# Side-chain changes in a minibinder against a Loktanella arginine transporter

The starting design was a 76-residue, three-helix minibinder that rested its first helix against an arginine transporter from Loktanella. All structures and binding outcomes described here came from computation, and none was measured.

Target sequence (possibly a single domain): MRIIFLGLALVTLNSCGAGVRGEMGKACMASGRSAANSALCSCVQKTANGTLTNRDQKLASTFFEDPQKAQDIRQSDSSTHEAFWTRYRKFTGQAERSCR

Starting binder sequence: QNDDEKYSNALRYMAMALSLLIILYRAAGEKPSSKEEKELLKMLEKFKKELDKYPNAPGAKELKKFYEEFKKIVNQ

This is the structural model for those sequences.
Amino acid sequence: MRIIFLGLALVTLNSCGAGVRGEMGKACMASGRSAANSALCSCVQKTANGTLTNRDQKLASTFFEDPQKAQDIRQSDSSTHEAFWTRYRKFTGQAERSCR
Amino acid sequence: QNDDEKYSNALRYMAMALSLLIILYRAAGEKPSSKEEKELLKMLEKFKKELDKYPNAPGAKELKKFYEEFKKIVNQ
Repeated sequence: MRIIFLGLALVTLNSCGAGVRGEMGKACMASGRSAANSALCSCVQKTANGTLTNRDQKLASTFFEDPQKAQDIRQSDSSTHEAFWTRYRKFTGQAERSCR
Repeated sequence: QNDDEKYSNALRYMAMALSLLIILYRAAGEKPSSKEEKELLKMLEKFKKELDKYPNAPGAKELKKFYEEFKKIVNQ
């Protein structure tokens, strides 16, 4: 009878680990920004999964830690950069609507 | 020609980084800390200087809208 309660430990929340383990969510949580929390960072990660490629997410995750280095990014292919910009605009629009 | 494209790309990356910070603060409804405010003001000043240098850069109108929105967040 006393061992029956072992199952209850699994029911306790895993919300902290759900969305924040992706590249964007981890960077969001690690950013030290006062607004960053697990709910917001999970929502940012979920939105990124639907709008950004894995390569996009890797690049954008660096913006959380050091946004001033973004201007140093080198892209030689204009069409690749334009496609990323288009996807990024969709990402930010959805995040602003969904992650309140 | 190609130089204008390279500067436009750099401006877009700066705007991407700034808009990510906007998501954090506007979505959460929180104001930046004093340290974060100083960082954001520095980035905004640099961004405006680059925009003013390249008024014909692709997407300059949209980038100016980002500047105005971001400035509002920081000035609150």

Along helix 1, binder Y13, M16, A17 and L20 lay against a largely aromatic target surface that included F63, F64, F84, W85 and Y88. Farther along, binder L24 and Y25 approached the target loop spanning R33 to A35. Helix 2 met that loop and target P67, Q68 and Q71, while helix 3 reached target W85 and R89.

Each candidate carried one or more binder mutations and was compared with its parent, the best design up to that point.

## 1. Candidate E62Y

The E62Y substitution enhanced predicted affinity for the target. In helix 3, the glutamate had rested against target W85 and formed a salt bridge with R89. Tyrosine gave up the bridge but stayed against W85, whose indole may have suited an aromatic neighbor. Binder Y13 also shifted its hydrogen bond from target Q75 to H81, so the benefit need not have been local. This candidate became the parent.

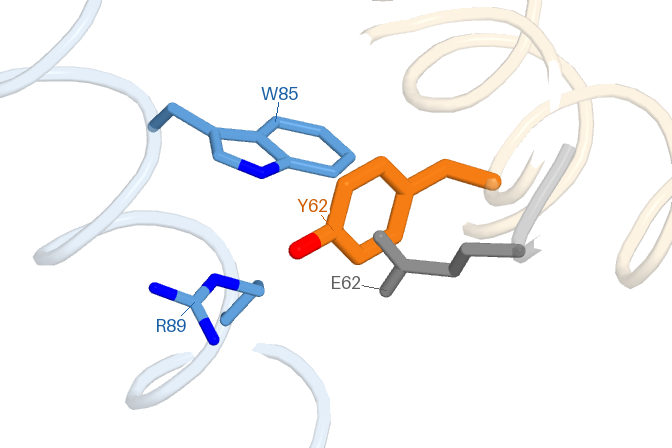
E62Y near target W85 and R89, with the old binder laid onto the new pose, the old side chain gray, the new one orange and target residues blue. Throughout, dashed lines are the polar contacts of just the one model drawn; a bond that most other predictions lack is treated as absent in the text.

## 2. Candidate A10V

A10V was modeled next, and it appeared to leave binding essentially unaffected. Alanine and valine both lay against target R74 from helix 1, suggesting that the extra methyl groups found little to bury. The parent was retained.

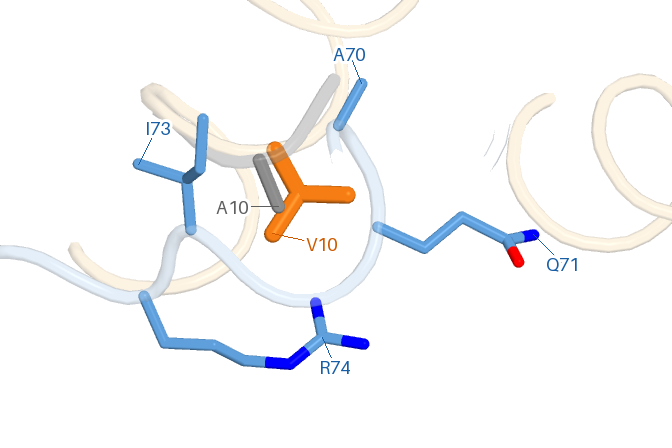
A10V beside target A70, Q71, I73 and R74.

## 3. Candidate M16W

With M16W, the predicted interaction suffered severely. The methionine in helix 1 had nestled among target F63, F84, W85 and Y88, with a backbone hydrogen bond to Y88, whereas the variant could not be placed reliably. A flexible chain can conform to surrounding rings, and the rigid indole was probably too large to do so. The mutation was discarded.

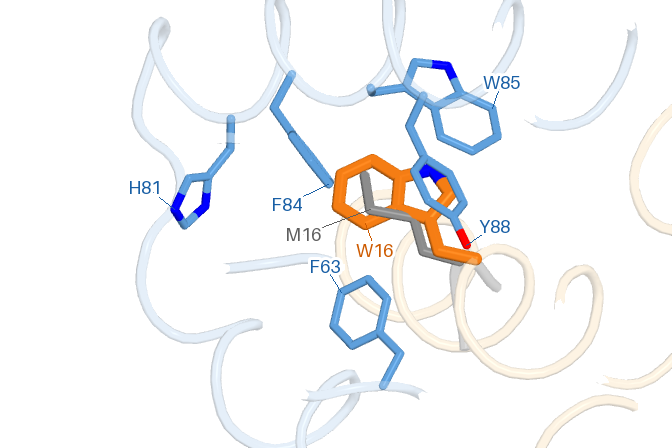
M16W among target F63, H81, F84, W85 and Y88.

## 4. Candidate R26D

For the R26D variant, computed binding was far weaker than the parent's, and no dependable complex emerged. The arginine in helix 1 had only grazed target E96. Aspartate may have introduced repulsion from that acid, although so slight a contact did not explain the size of the loss. Arginine stayed.

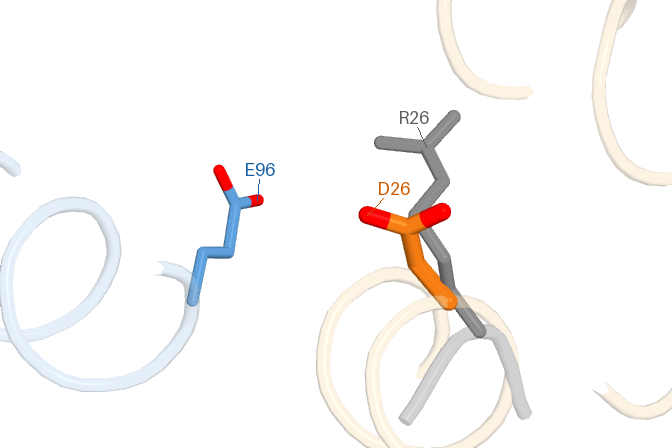
R26D near target E96.

## 5. Candidate S19W, L20I and Y62F

With S19W, L20I and Y62F together, the binder was predicted to grip the target far worse. Binder S19 had hydrogen-bonded to target Y88, L20 had sat among F63, F64, Y88 and F91, and Y62 had leaned on W85. The variant's placement was uncertain. Bulk at 19 or altered branching at 20 could have disturbed the seating of helix 1, but the effects were inseparable, and none of the mutations was kept.

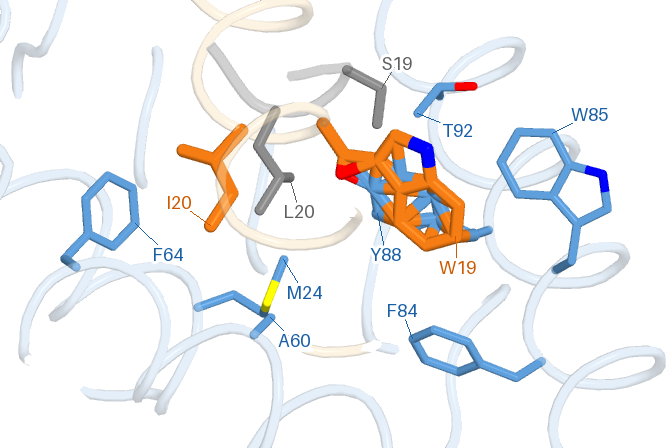
L20I and S19W with target F64, F84, W85, Y88 and T92.

## 6. Candidate Y25F

Under Y25F, modeled binding deteriorated sharply, leaving no credible docked arrangement. The tyrosine in helix 1 had lain against target R33 and A35. Phenylalanine removed only the hydroxyl, which may have suited this polar loop. However, no hydrogen bond to the target had been seen for it, so the contacts left the result unexplained. The parent stood.

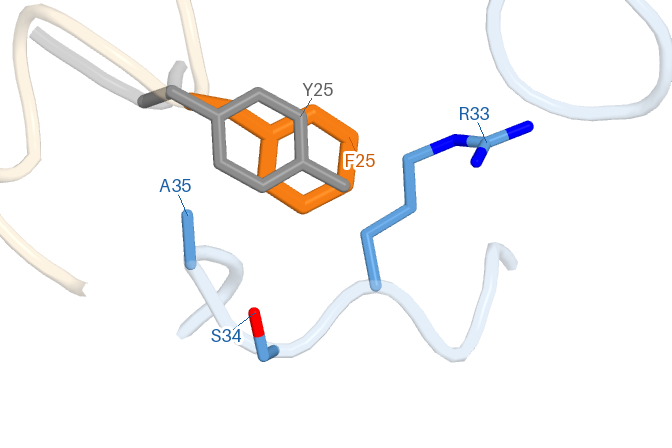
Y25F near target R33, S34 and A35, with the variant laid onto the earlier design's pose.

## 7. Candidate L20V

The L20V substitution reduced predicted affinity. Leucine had extended from helix 1 to target F63, F64, Y88 and F91, while valine reached only F64. The shorter, beta-branched side chain apparently left this aromatic pocket underfilled, despite being hydrophobic itself. Leucine was retained.

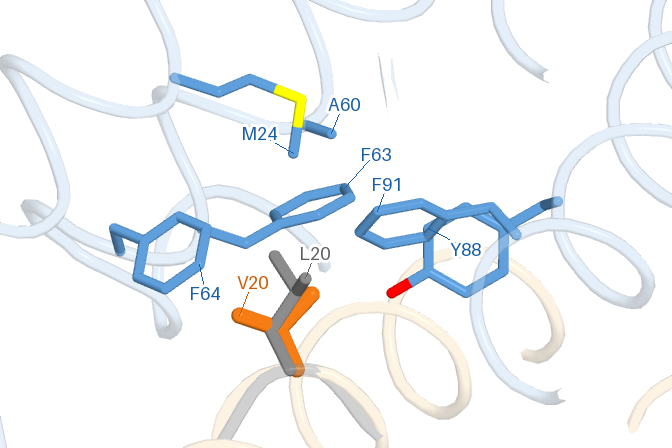
L20V among target F63, F64, Y88 and F91.

## 8. Candidate I23L

I23L, when modeled, appeared to enhance binding. Isoleucine in helix 1 had touched target T92 and A95, whereas leucine touched A95 and E96, and binder A15 regained contact with target W85. Moving the branch point away from the backbone may have improved the fit at no cost in size, and leucine also favors helices more than isoleucine does. This candidate became the parent.

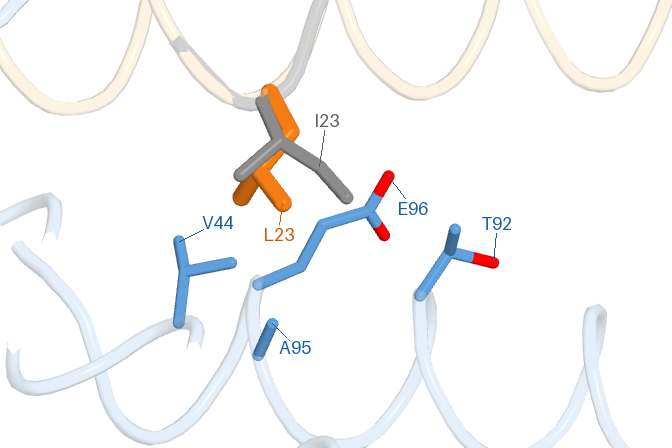
I23L beside target V44, T92, A95 and E96.

## 9. Candidate R12K

With R12K, the predicted interaction was largely unaffected. Like arginine, lysine in helix 1 formed a salt bridge with target E82 and lay along W85. Either long, positively charged side chain seemed adequate, and the parent kept its arginine.

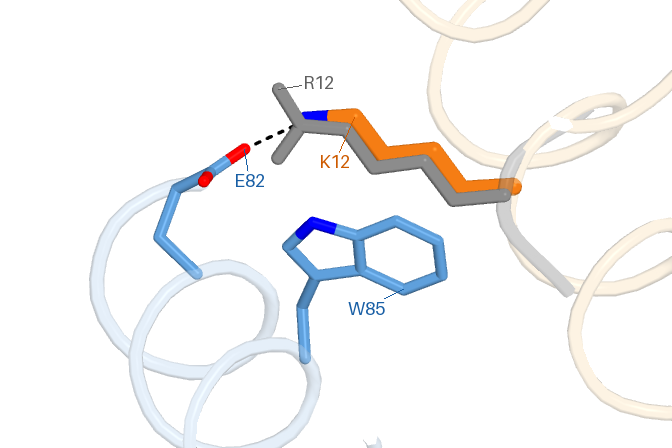
R12K with target E82 and W85.

## 10. Candidate E36Q

For the E36Q variant, computed binding fell far below the parent's. From helix 2, the glutamate had contacted target R33 and S34, hydrogen-bonding to both the backbone and side chain of S34. Glutamine yielded no trustworthy complex. The amide is similar in size, but it is uncharged and replaces an acceptor with a donor, which plausibly weakened the hold on this loop. It was not adopted.

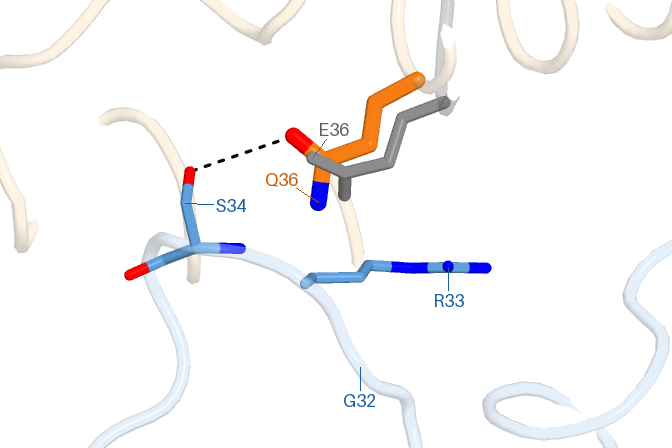
E36Q beside target G32, R33 and S34.

## 11. Candidate M16E, L20R and F47H

Carrying M16E, L20R and F47H, the binder was expected to hold the target much less well, and its position could not be established. Binder M16 and L20 had occupied the target's aromatic surface, while F47 in helix 2 had met target Q68 and Q71. Burying charges among the rings was probably costly, although no single mutation could be blamed. All were discarded.

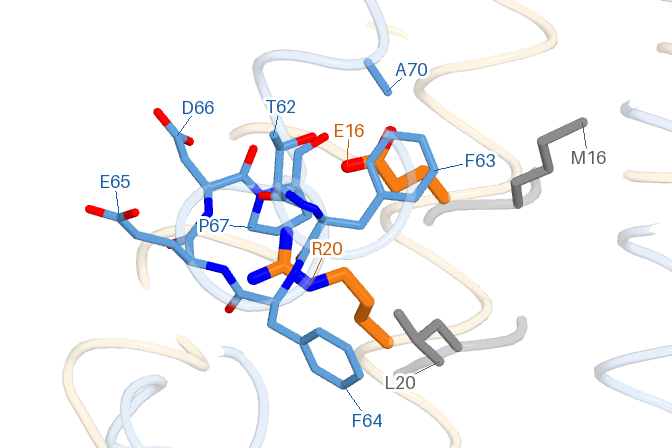
L20R and M16E near target F63, F64, P67 and A70, with the variant laid onto the earlier design's pose.

## 12. Candidate K46P

K46P caused modeled binding to decline. The lysine's hydrogen bond to target Q68 gave way to simple contact with proline. Binder K31 also lost its backbone hydrogen bond to target S34, and binder E39 its salt bridge with R33. Because proline lacks a backbone amide hydrogen, distortion of helix 2 may have spread the damage. The parent was unchanged.

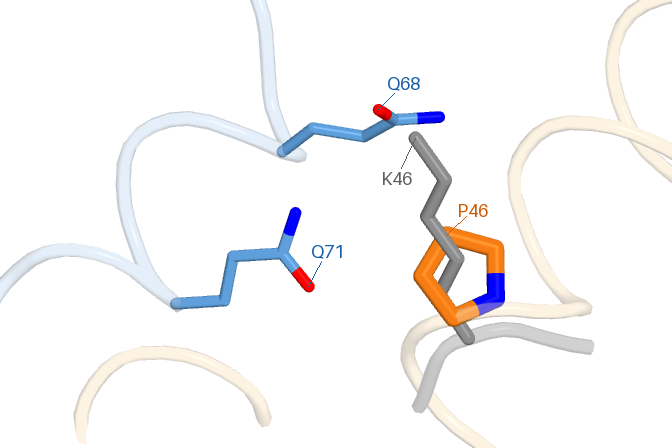
K46P near target Q68 and Q71.

## 13. Candidate A10R, S19E and Y62E

The combined A10R, S19E and Y62E substitutions enhanced predicted affinity. Binder A10 and S19 had only brushed the target in the parent. R10 now hydrogen-bonded to the backbone of target Q71, and E19 lay against and hydrogen-bonded to T92. The restored E62 made no persistent target contact, so tyrosine's contact with W85 was dispensable in this setting.

The longer polar side chains on helix 1 may have reached partners unavailable to the short ones, but no mutation could be credited alone. All three passed into the new parent.

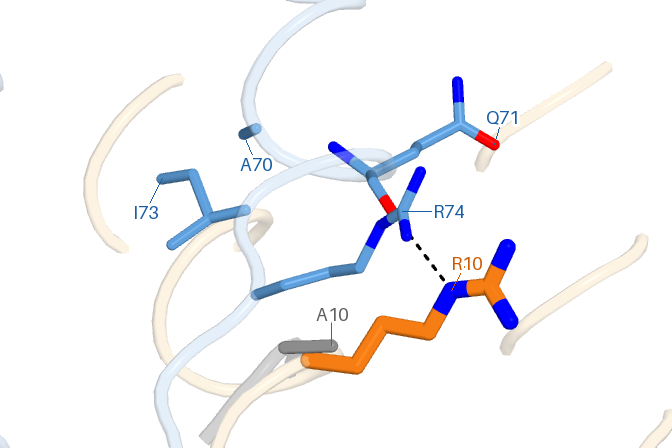
A10R beside target A70, Q71, I73 and R74.

## 14. Candidate Y25N

Modeling of Y25N indicated greatly impaired binding. Asparagine scarcely reached target R33 and A35, which tyrosine had covered, and neighboring binder L24 lost contact with target L40. Taken with Y25F, this suggested that neither a ring alone nor a short polar group could replace tyrosine, which was kept.

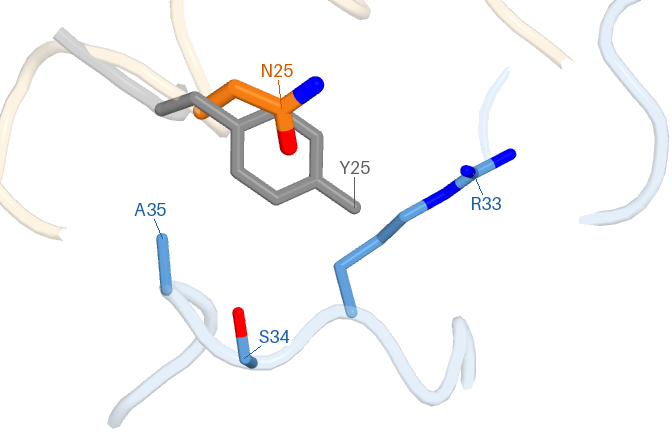
Y25N near target R33, S34 and A35.

## 15. Candidate A17K

With A17K, the predicted interaction suffered heavily, and no convincing bound state was found. Alanine in helix 1 had fitted against target F63 and P67. That close, nonpolar approach probably offered neither room for lysine nor compensation for its charge. Alanine remained.

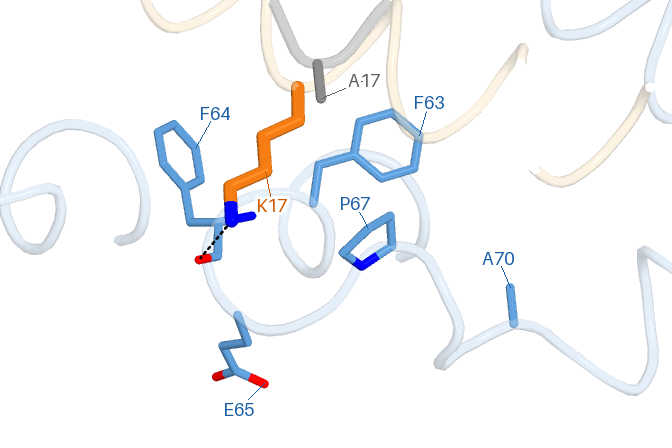
A17K near target F63, F64, E65, P67 and A70.

## 16. Candidate L23W

For the L23W variant, computed binding was weaker than the parent's. Leucine had contacted target T92, A95 and E96. Tryptophan lost T92 but extended to L40, V44 and C99. The broader contact did not account for the decline, though the bulky ring may have fitted awkwardly. Leucine was preserved.

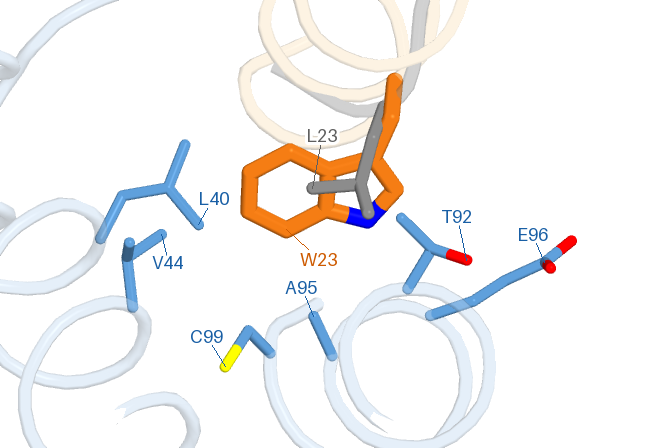
L23W among target L40, V44, T92, A95, E96 and C99.

## 17. Candidate R12K, A27I and K42E

With R12K, A27I and K42E, the binder's predicted grip was worse. K12 added a salt bridge with target E82, and E42 in helix 2 skimmed Q68, where lysine had made no lasting contact. I27 spread beyond alanine's contact with target L40 to A95, E96, C99 and R100.

Meanwhile, binder L23, L24 and Y25 lost their respective contacts with target A95, L40 and R33, hinting at crowding near the end of helix 1. R12K alone had been neutral in an earlier parent, but the cause here was not isolated. The set was dropped.

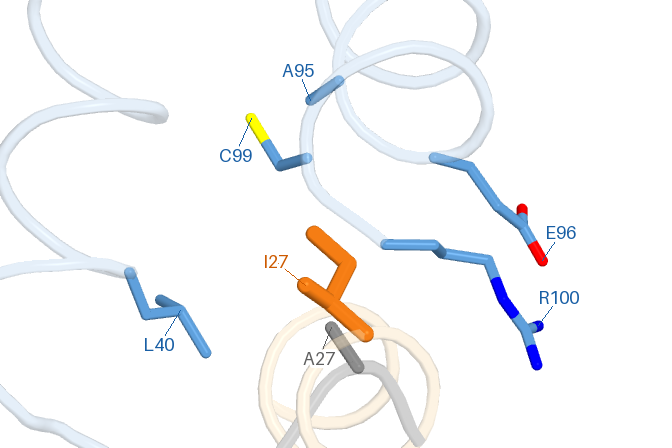
A27I among target L40, A95, E96, C99 and R100.

## 18. Candidate N9D

After N9D, modeled binding deteriorated. Aspartate in helix 1 still touched target H81 but lacked asparagine's hydrogen bond to it. The amide can donate as well as accept hydrogen bonds, which may have suited the histidine better than a carboxylate did. Asparagine was retained.

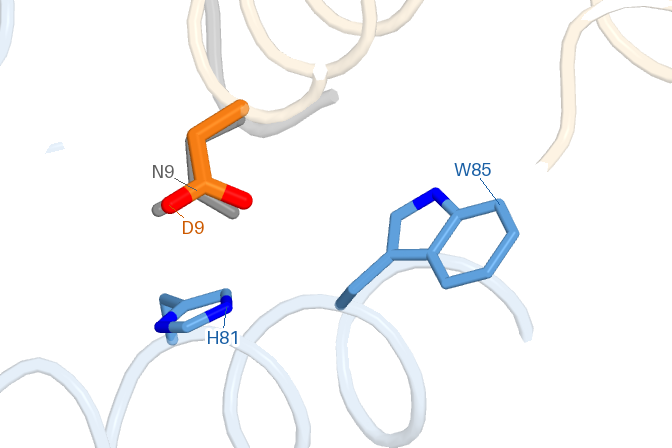
N9D beside target H81 and W85.

## The final design and the target's preferences

The best design was candidate 13, with a confidently modeled interface and far better predicted binding than the start. It differed from the start by A10R, S19E and I23L, since position 62 had returned to glutamate.

Final binder sequence: QNDDEKYSNRLRYMAMALELLILLYRAAGEKPSSKEEKELLKMLEKFKKELDKYPNAPGAKELKKFYEEFKKIVNQ

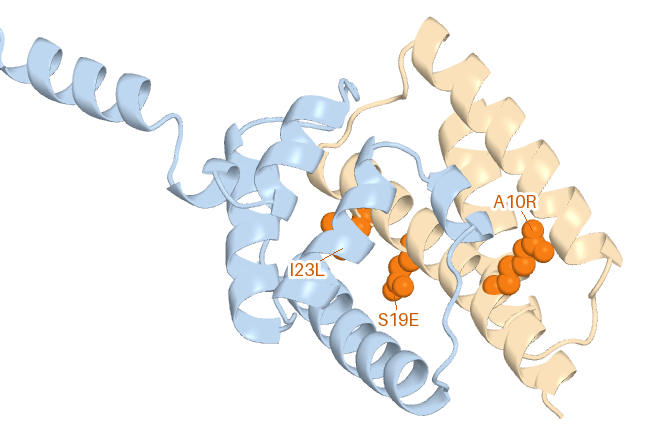
The whole final complex, with the target pale blue, the binder pale orange and side chains that differ from the start as orange spheres.

The predictions favored a closely fitted hydrophobic face on binder helix 1: flexible methionine at 16 against target F84, W85 and Y88, small alanine at 17 against F63 and P67, leucine at 20 among F63, F64 and F91, and leucine at 23 beside T92, A95 and E96. Binder Y13 also made broad contact but was never varied.

Around this face, they favored asparagine at binder position 9 for target H81, tyrosine at 25 and glutamate at 36 for the target's R33 to A35 loop, and arginine over aspartate at 26. Binder R10 and E19 were supported only as part of a combined change. Position 12 tolerated either arginine or lysine, and position 62 did not require an aromatic residue.

The predictions argued against tryptophan at 16 or 23, a shortened side chain at 20, lysine at 17, proline at 46 in helix 2, and probably any charge buried among the target's aromatic rings. Even conservative changes at 9, 25 and 36 were unfavorable, and a larger contact area alone did not ensure better predicted binding.